# Fitting a nanobody to a DUF370 protein

The surface this nanobody covers, on a bacterial DUF370 domain-containing protein, is a patch of hydrophobic strands bordered by helices and loops that mix oily, polar and charged side chains.

Target sequence: MYLHLGQGVVVPYRDVLALFDLDNTSASHLTRRFLERAEQAGQVVNVAEDLPKSFVLCRPAGGEATVYLSQLSTATLLRRAESNSFE

Starting nanobody: QVKLQQSGGGLVQPGGSLRLSCAASESIGSIEIMGWYRQAPGNQRELVATILSGGETNYADSVKGRFTISRDNAKNTVYLQMNNLEPGDTAVYYCNLFYIDDDGKMHLYWGQGTQVTVSS

This is the structural model for those sequences.
């Protein structure tokens, strides 16, 4: 099963550690600090140029973690993964 | 090294409830992600619920409205309250902890796993 992040970017669902919507203003300061630290570590991938709606944390077995910024909401990401007949 | 100790699994009838716990051996600080995952035999590991240090949560659609993730900061413990359990919830449940340290290094720790069985 794969999570489709937009722009043809896909990740294996087994590698997904977390996904969060970025439109949550109540805790945005801590979330922003996490994303800033990930960006400083060189671990952020922007899936598209548009304003992201979510981030997805992935770590493949034996590999390093990557934070993907997606223009899709987490509800959309998960709904597509659950209904995806390709997996 | 951070260690994650899980507890709270077991056998329950459909419609029942369980509460899973995952205690971290130390507090990492203000920037961390903890979560619950499950794996049934023959399936890939599935994300169940996650929580950020700031309290943001996310749930898989299959558990939304039935499961609640929460954290007790004084105990360095994350919980998963599972209500209205169904046979499809049968799996080994894992917790994890992810954070990025001051040097930009990423750390991921997994709990040992806890069996949850929902059977009539």
């Amino acid at each position: 099963m794969y999570l489709h992040l937009g722009q043809g970017v896909v990740v294996p669902y087994r590698d997904v550690l977390a996904l969060f919507d970025l439109d949550n203003t109540s805790a945005s300061h801590l979330t922003r600090r996490f994303l800033e630290r990930a960006e400083q570590a060189g671990q952020v991938v922007n899936v598209a140029e548009d304003l992201p709606k979510s981030f997805v944390l992935c770590r493949p077995a034996g590999g390093e973690a990557t934070v993907y910024l997606s223009q899709l909401s987490t509800a959309t990401l998960l709904r597509r993964a659950e209904s995806n007949s390709f997996e | 090294q951070v260690k994650l100790q899980q507890s709270g699994g077991g056998l329950v009838q459909p419609g029942g409830s369980l509460r899973l716990s995952c205690a971290a051996s130390e507090s990492i600080g203000s920037i961390e992600i903890m979560g619950w995952y499950r794996q049934a035999p023959g399936n890939q590991r599935e994300l169940v619920a996650t929580i950020l240090s700031g309290g943001e949560t996310n749930y898989a659609d299959s558990v939304k409205g039935r499961f609640t993730i929460s954290r007790d900061n004084a105990k360095n413990t994350v919980y998963l309250q599972m209500n209205n359990l169904e046979p499809g919830d049968t799996a080994v449940y894992y917790c994890n902890l992810f954070y990025i340290d001051d040097d930009g290094k990423m750390h991921l720790y997994w709990g040992q796993g806890t069996q949850v069985t929902v059977s009539s």

Every structure and outcome here is a prediction, with no binding measurement behind it. Residues are numbered sequentially along each chain, not by an antibody scheme. Each design is compared with its parent, the best sequence so far, and all swaps are in the binder.

## Around the CDR loops

Problem: Binder Y59 grazes target L78, while M106 rests against target Q43 and A65. What does Y59M/M106I do?

Solution: Predicted affinity falls. M59 has no steady partner, and I106 keeps only A65. Branched isoleucine may lack the reach for Q43, though either swap could be responsible.

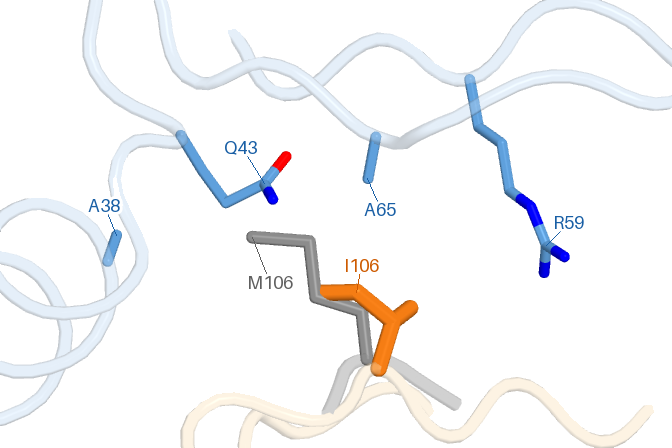
M106I near target Q43 and A65, with the old side chain gray, the new one orange and target residues blue. In every panel, a dashed line is a polar contact in that particular model; only those that persist from model to model count as bonds in the text.

Problem: Binder I33 nestles among target A18, F20, F34 and F55. Binder N58 touches target L19 and F20 and hydrogen-bonds to T74. How does I33W/N58P fare?

Solution: It ranks far lower, with no reliable bound arrangement. Tryptophan may overfill the hydrophobic site, and proline may distort CDR2.

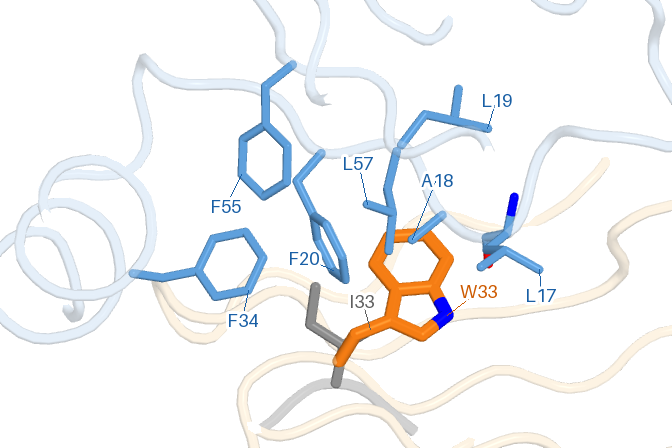
I33W, laid onto the parent's pose, among target A18, F20, F34 and F55.

Problem: Binder S53 brushes target L30, and L108 lies against target L17 and R59. What about S53Y/L108S?

Solution: The pair is predicted to be harmless. Y53 still only brushes L30, and S108 keeps just a trace of the R59 contact, suggesting that neither position bears much load.

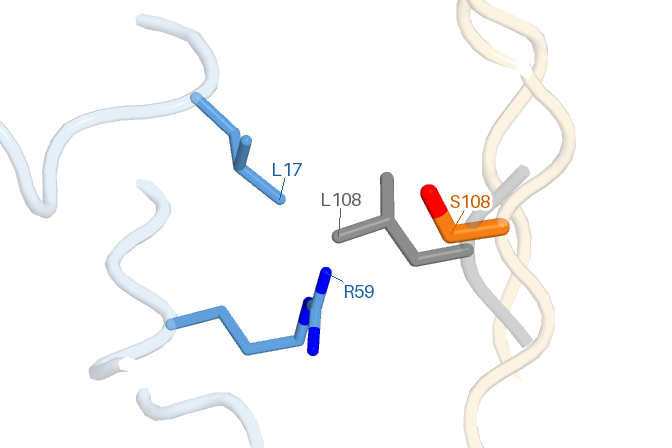
L108S beside target L17 and R59.

Problem: Binder N58 meets target L19 and F20 and bonds to T74. What happens with nonpolar N58L?

Solution: The ranking holds steady. Leucine gives up the hydrogen bond but touches all three residues plus target L78, perhaps an even trade.

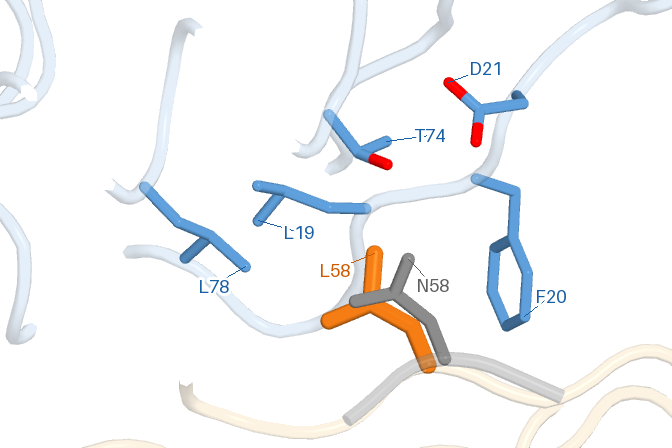
N58L near target L19, F20, T74 and L78.

Problem: Binder I100 contacts target F34, R37 and A38, with a backbone hydrogen bond to R37, which binder D101 skims. Where does I100Q/D101Y rank?

Solution: About level with the parent. Q100 loses A38 but stays against F34 and R37 and bonds to the F34 backbone, which may compensate. Y101 remains peripheral.

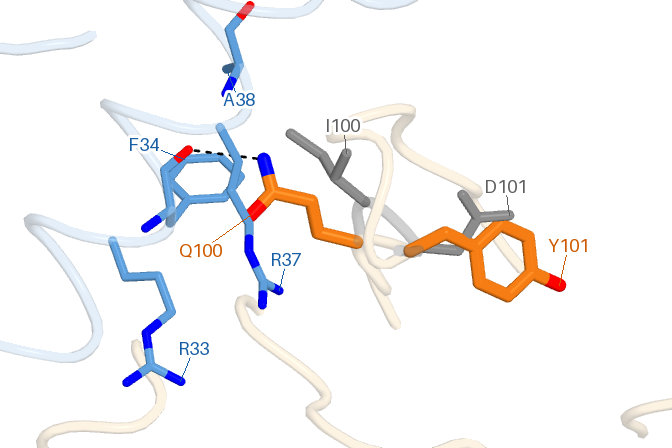
I100Q/D101Y beside target F34, R37 and A38.

Problem: Binder N96 scarcely reaches target L17, while D102 forms a salt bridge with target R37. What follows from N96I/D102T?

Solution: It is expected to reduce affinity. I96 adds no packing, T102 has no steady contact, and binder W110 loses L17. The missing salt bridge is a plausible cause, though it is not tested alone.

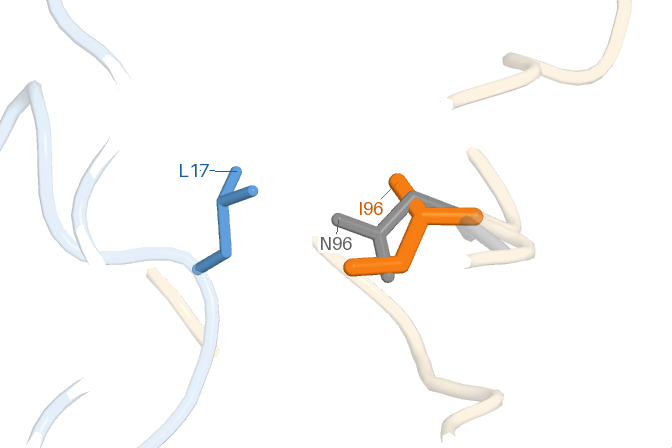
N96I beside target L17.

Problem: Binder T57 grazes target F20, and F98 sits against target F34, L57 and A65. How does T57G/F98W compare?

Solution: The calculation disfavors it and cannot place the binder with confidence. Tryptophan could crowd its neighbors, or glycine could loosen CDR2.

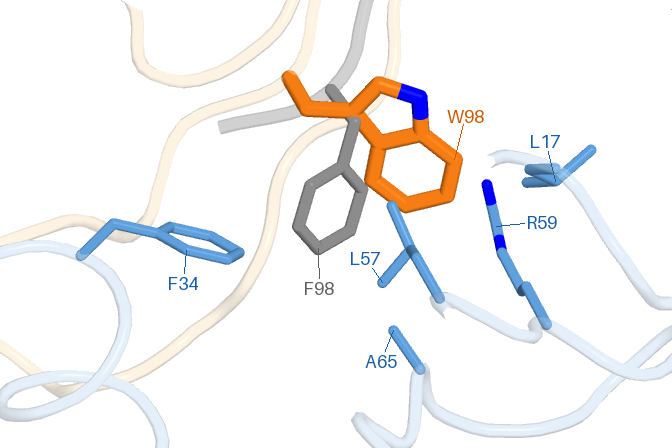
F98W near target F34, L57 and A65.

## CDR2 and target F20

Problem: Binder I51 makes only glancing contact with target F20. What does I51P do?

Solution: Predicted affinity falls sharply, and no dependable pose emerges. With so little contact to lose, the likely cause is structural: proline removes a backbone hydrogen-bond donor and fits strands poorly.

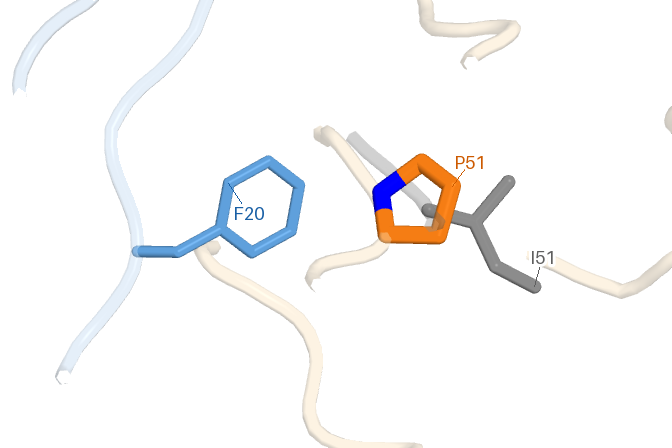
I51P, laid onto the parent's pose, beside target F20.

Problem: Binder N58 engages target L19, F20 and T74. What if N58D adds a negative charge?

Solution: Predicted affinity hardly moves. D58 retains only F20, so the T74 hydrogen bond appears dispensable.

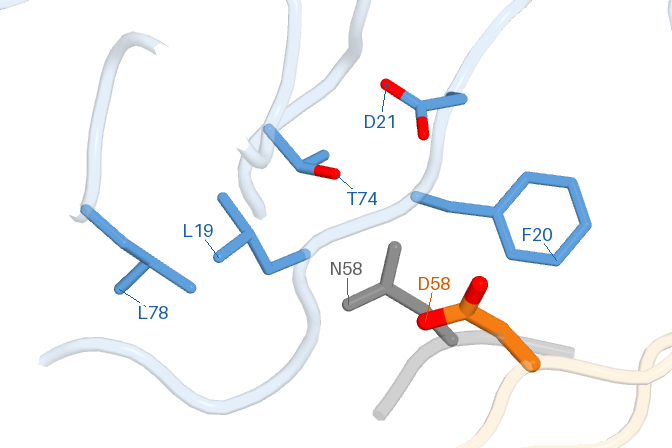
N58D near target L19, F20 and T74.

Problem: Binder T57 lightly touches target F20. Does T57M matter?

Solution: It ranks about the same. Methionine also only skims F20, so its extra length apparently goes unused.

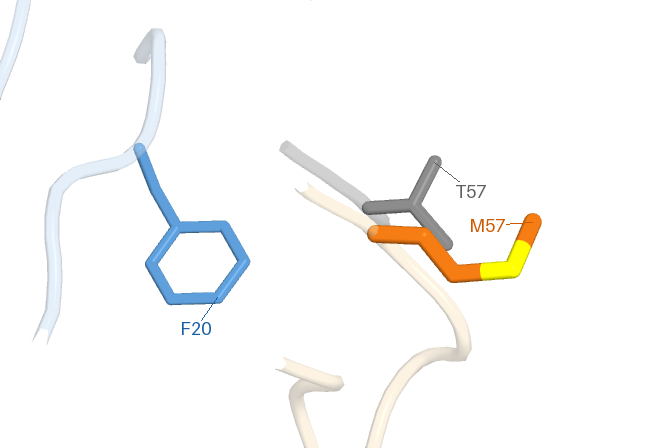
T57M beside target F20.

Problem: Binder L52 leans on target F20 and T31. What comes of trimming it with L52A?

Solution: The swap is predicted to be harmless. Alanine loses T31 but keeps F20, which may be enough.

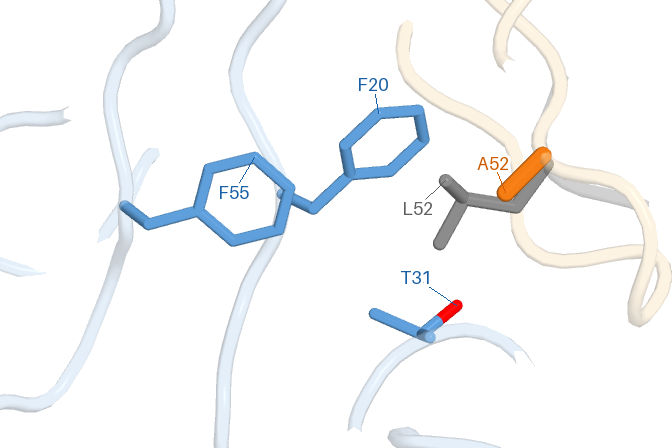
L52A near target F20, T31 and F55.

## The target's strands and adjoining loops

Problem: Binder F98 contacts target F34, L57 and A65. How does F98H fare?

Solution: It ranks lower. Histidine touches target L17 and L57 but leaves F34 and A65. A smaller, more polar ring probably suits this oily site less well.

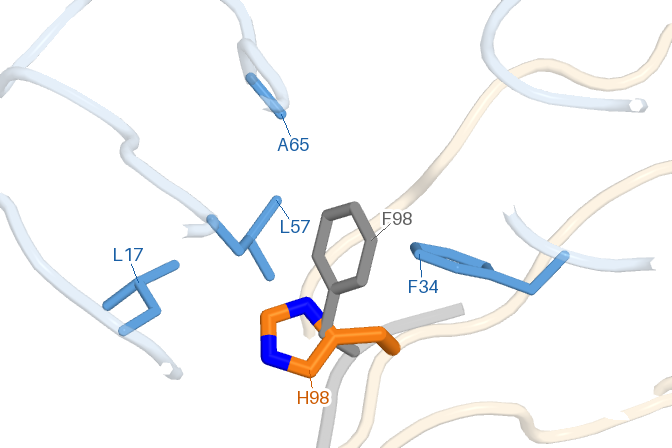
F98H among target L17, F34, L57 and A65.

Problem: Binder L108 covers target L17 and R59. What does L108F change?

Solution: Very little in predicted affinity. Phenylalanine keeps both contacts and adds target A65, but as with serine, size seems unimportant here.

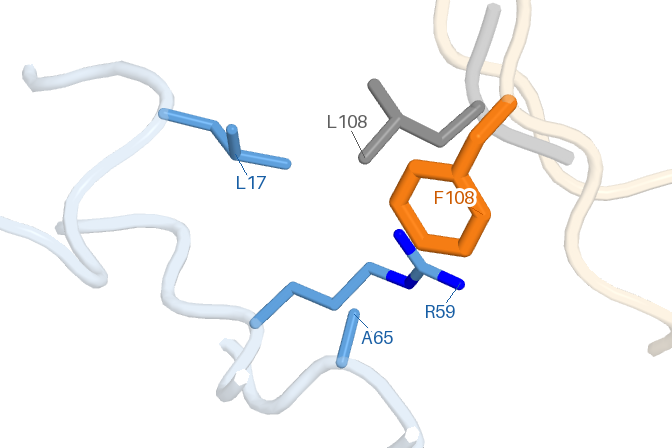
L108F near target L17, R59 and A65.

Problem: Binder E56 touches target F20 and hydrogen-bonds to T31, while binder L108 meets target L17 and R59. What about E56Q/L108I?

Solution: The calculation has no clear preference. Q56 keeps F20 and bonds to the target's D21 backbone instead, and I108 preserves both contacts. One hydrogen bond may substitute for another.

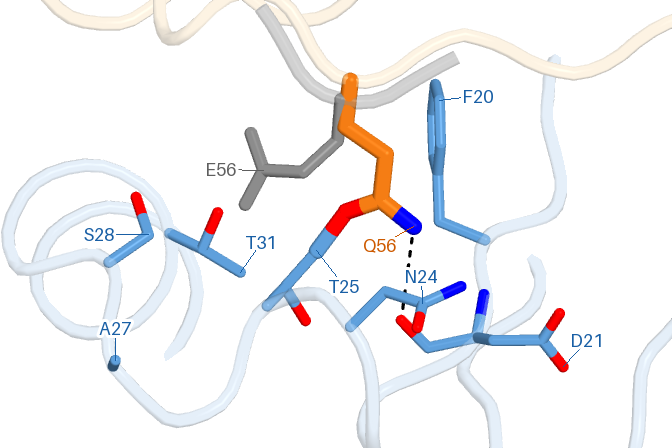
E56Q near target F20, D21 and T31.

## The target's F34 helix and its surroundings

Problem: Binder E32, in CDR1, has no steady contact with the target. What does shortening it with E32D do?

Solution: Predicted affinity rises sharply, and this design becomes the parent. D32 lies against target F34 and forms a salt bridge with R37. The charge is unchanged, so the gain probably comes from a shorter, less flexible side chain placing it better.

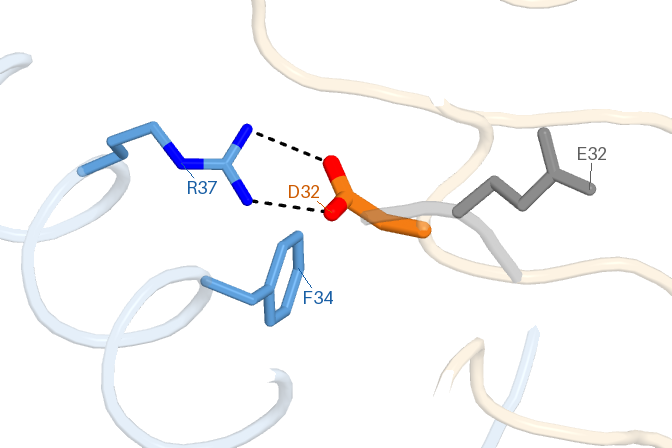
E32D beside target F34 and R37.

Problem: Binder I33 now contacts target A18, F20 and F34, and binder D101 skims target R37. How does I33P/D101W compare?

Solution: It is strongly disfavored, leaving the pose uncertain. Position 101 accepts tyrosine in another design, so suspicion falls on proline distorting CDR1, though neither swap is isolated.

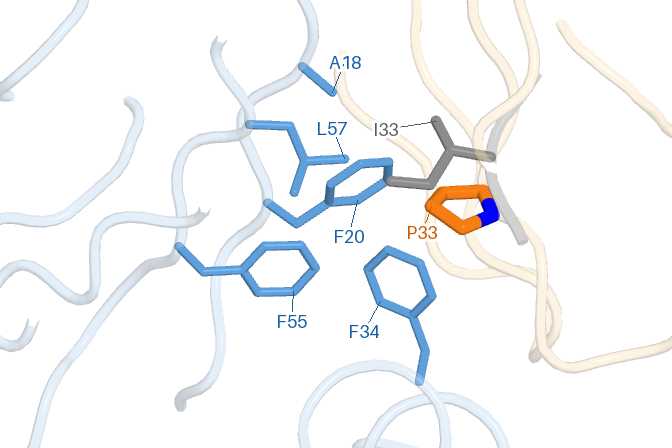
I33P near target A18, F20 and F34.

Problem: Binder I51 grazes target F20, while I100 rests on target F34, R37 and A38. What follows from I51T/I100N?

Solution: The pair is predicted to be harmful. N100 keeps the backbone bond to R37 and adds a hydrogen bond to target Q43, but loses the helix packing that glutamine partly preserves. That may explain the drop, or T51, still hardly touching F20, may unsettle the fold.

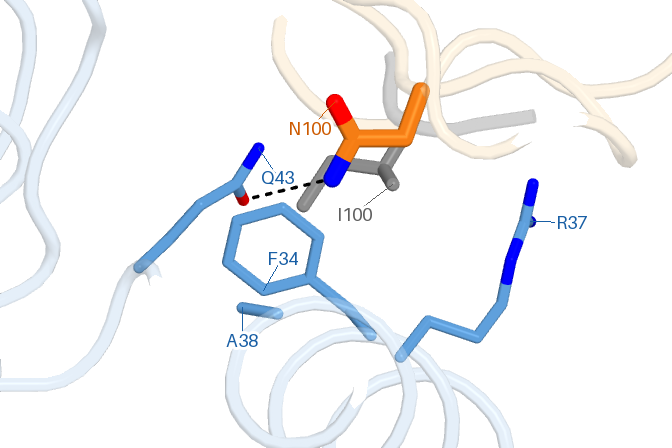
I100N near target F34, R37, A38 and Q43.

Problem: Binder T50 sits on target A18 and F20, and binder S53 brushes target L30. Where does T50E/S53E rank?

Solution: Far below the parent. E50 keeps its contacts and bonds to the target's L19 backbone, and E53 settles against L30. However, binder I33 loses F20, and binder E56 loses its bonds to target S28 and T31. Putting charges against hydrophobic surface probably costs more than the new contacts repay.

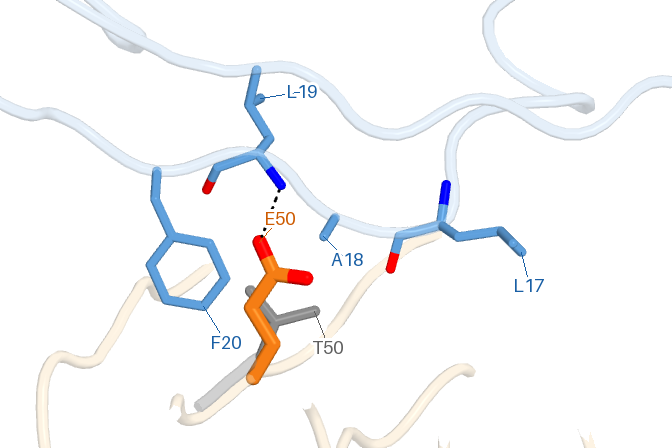
T50E beside target A18, L19 and F20.

Problem: Binder L52 now touches target F20, T31 and F55, and binder M106 meets target Q43 and A65. What does L52M/M106Q do?

Solution: It is expected to enhance affinity, and both swaps are kept. M52 adds target F34. Q106 adds target E64 and hydrogen-bonds to Q43 and the A65 backbone, although binder I100 loses its packing against R37. Flexible methionine may fill the oily site while glutamine satisfies the polar rim, but their contributions cannot be separated.

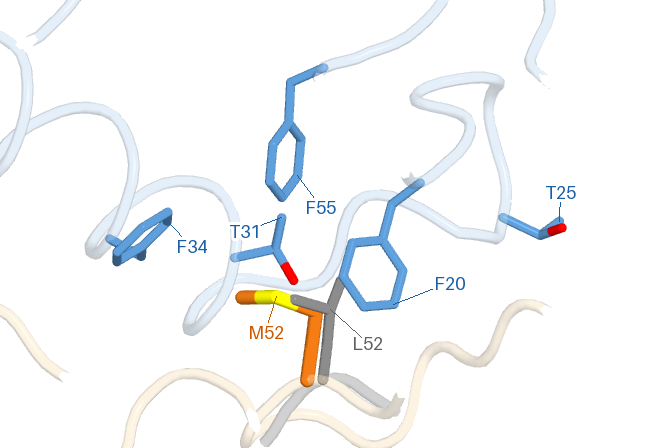
L52M among target F20, T31, F34 and F55.

## What this surface wants

The best design is E32D/L52M/M106Q, which ranks far above the start and has a confidently predicted interface.

Final nanobody: QVKLQQSGGGLVQPGGSLRLSCAASESIGSIDIMGWYRQAPGNQRELVATIMSGGETNYADSVKGRFTISRDNAKNTVYLQMNNLEPGDTAVYYCNLFYIDDDGKQHLYWGQGTQVTVSS

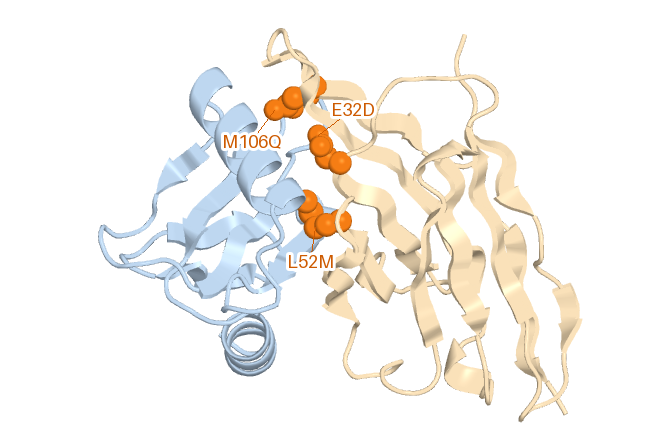
The final complex, with the target pale blue, the binder pale orange and the changed side chains as orange spheres.

The predictions favor an uncharged, mostly hydrophobic center. Binder I33, T50, M52 and F98 cover the patch around target F20, F34 and L57, and position 100 seems to need a side chain that packs against the helix. Binder framework residues Y37 and W110 contact target L17, though neither is varied.

At the rim, the predictions favor well-placed polar groups on the binder: aspartate at 32 for target R37, probably aspartate at 102 too, and glutamine at 106, tested only alongside M52. Binder positions 58 and 108 tolerate varied side chains.

The swaps to avoid, by these calculations, are proline at binder position 51 and histidine at 98. Paired designs also caution against proline at 33 or 58, tryptophan at 33 or 98, and glutamates facing the hydrophobic surface.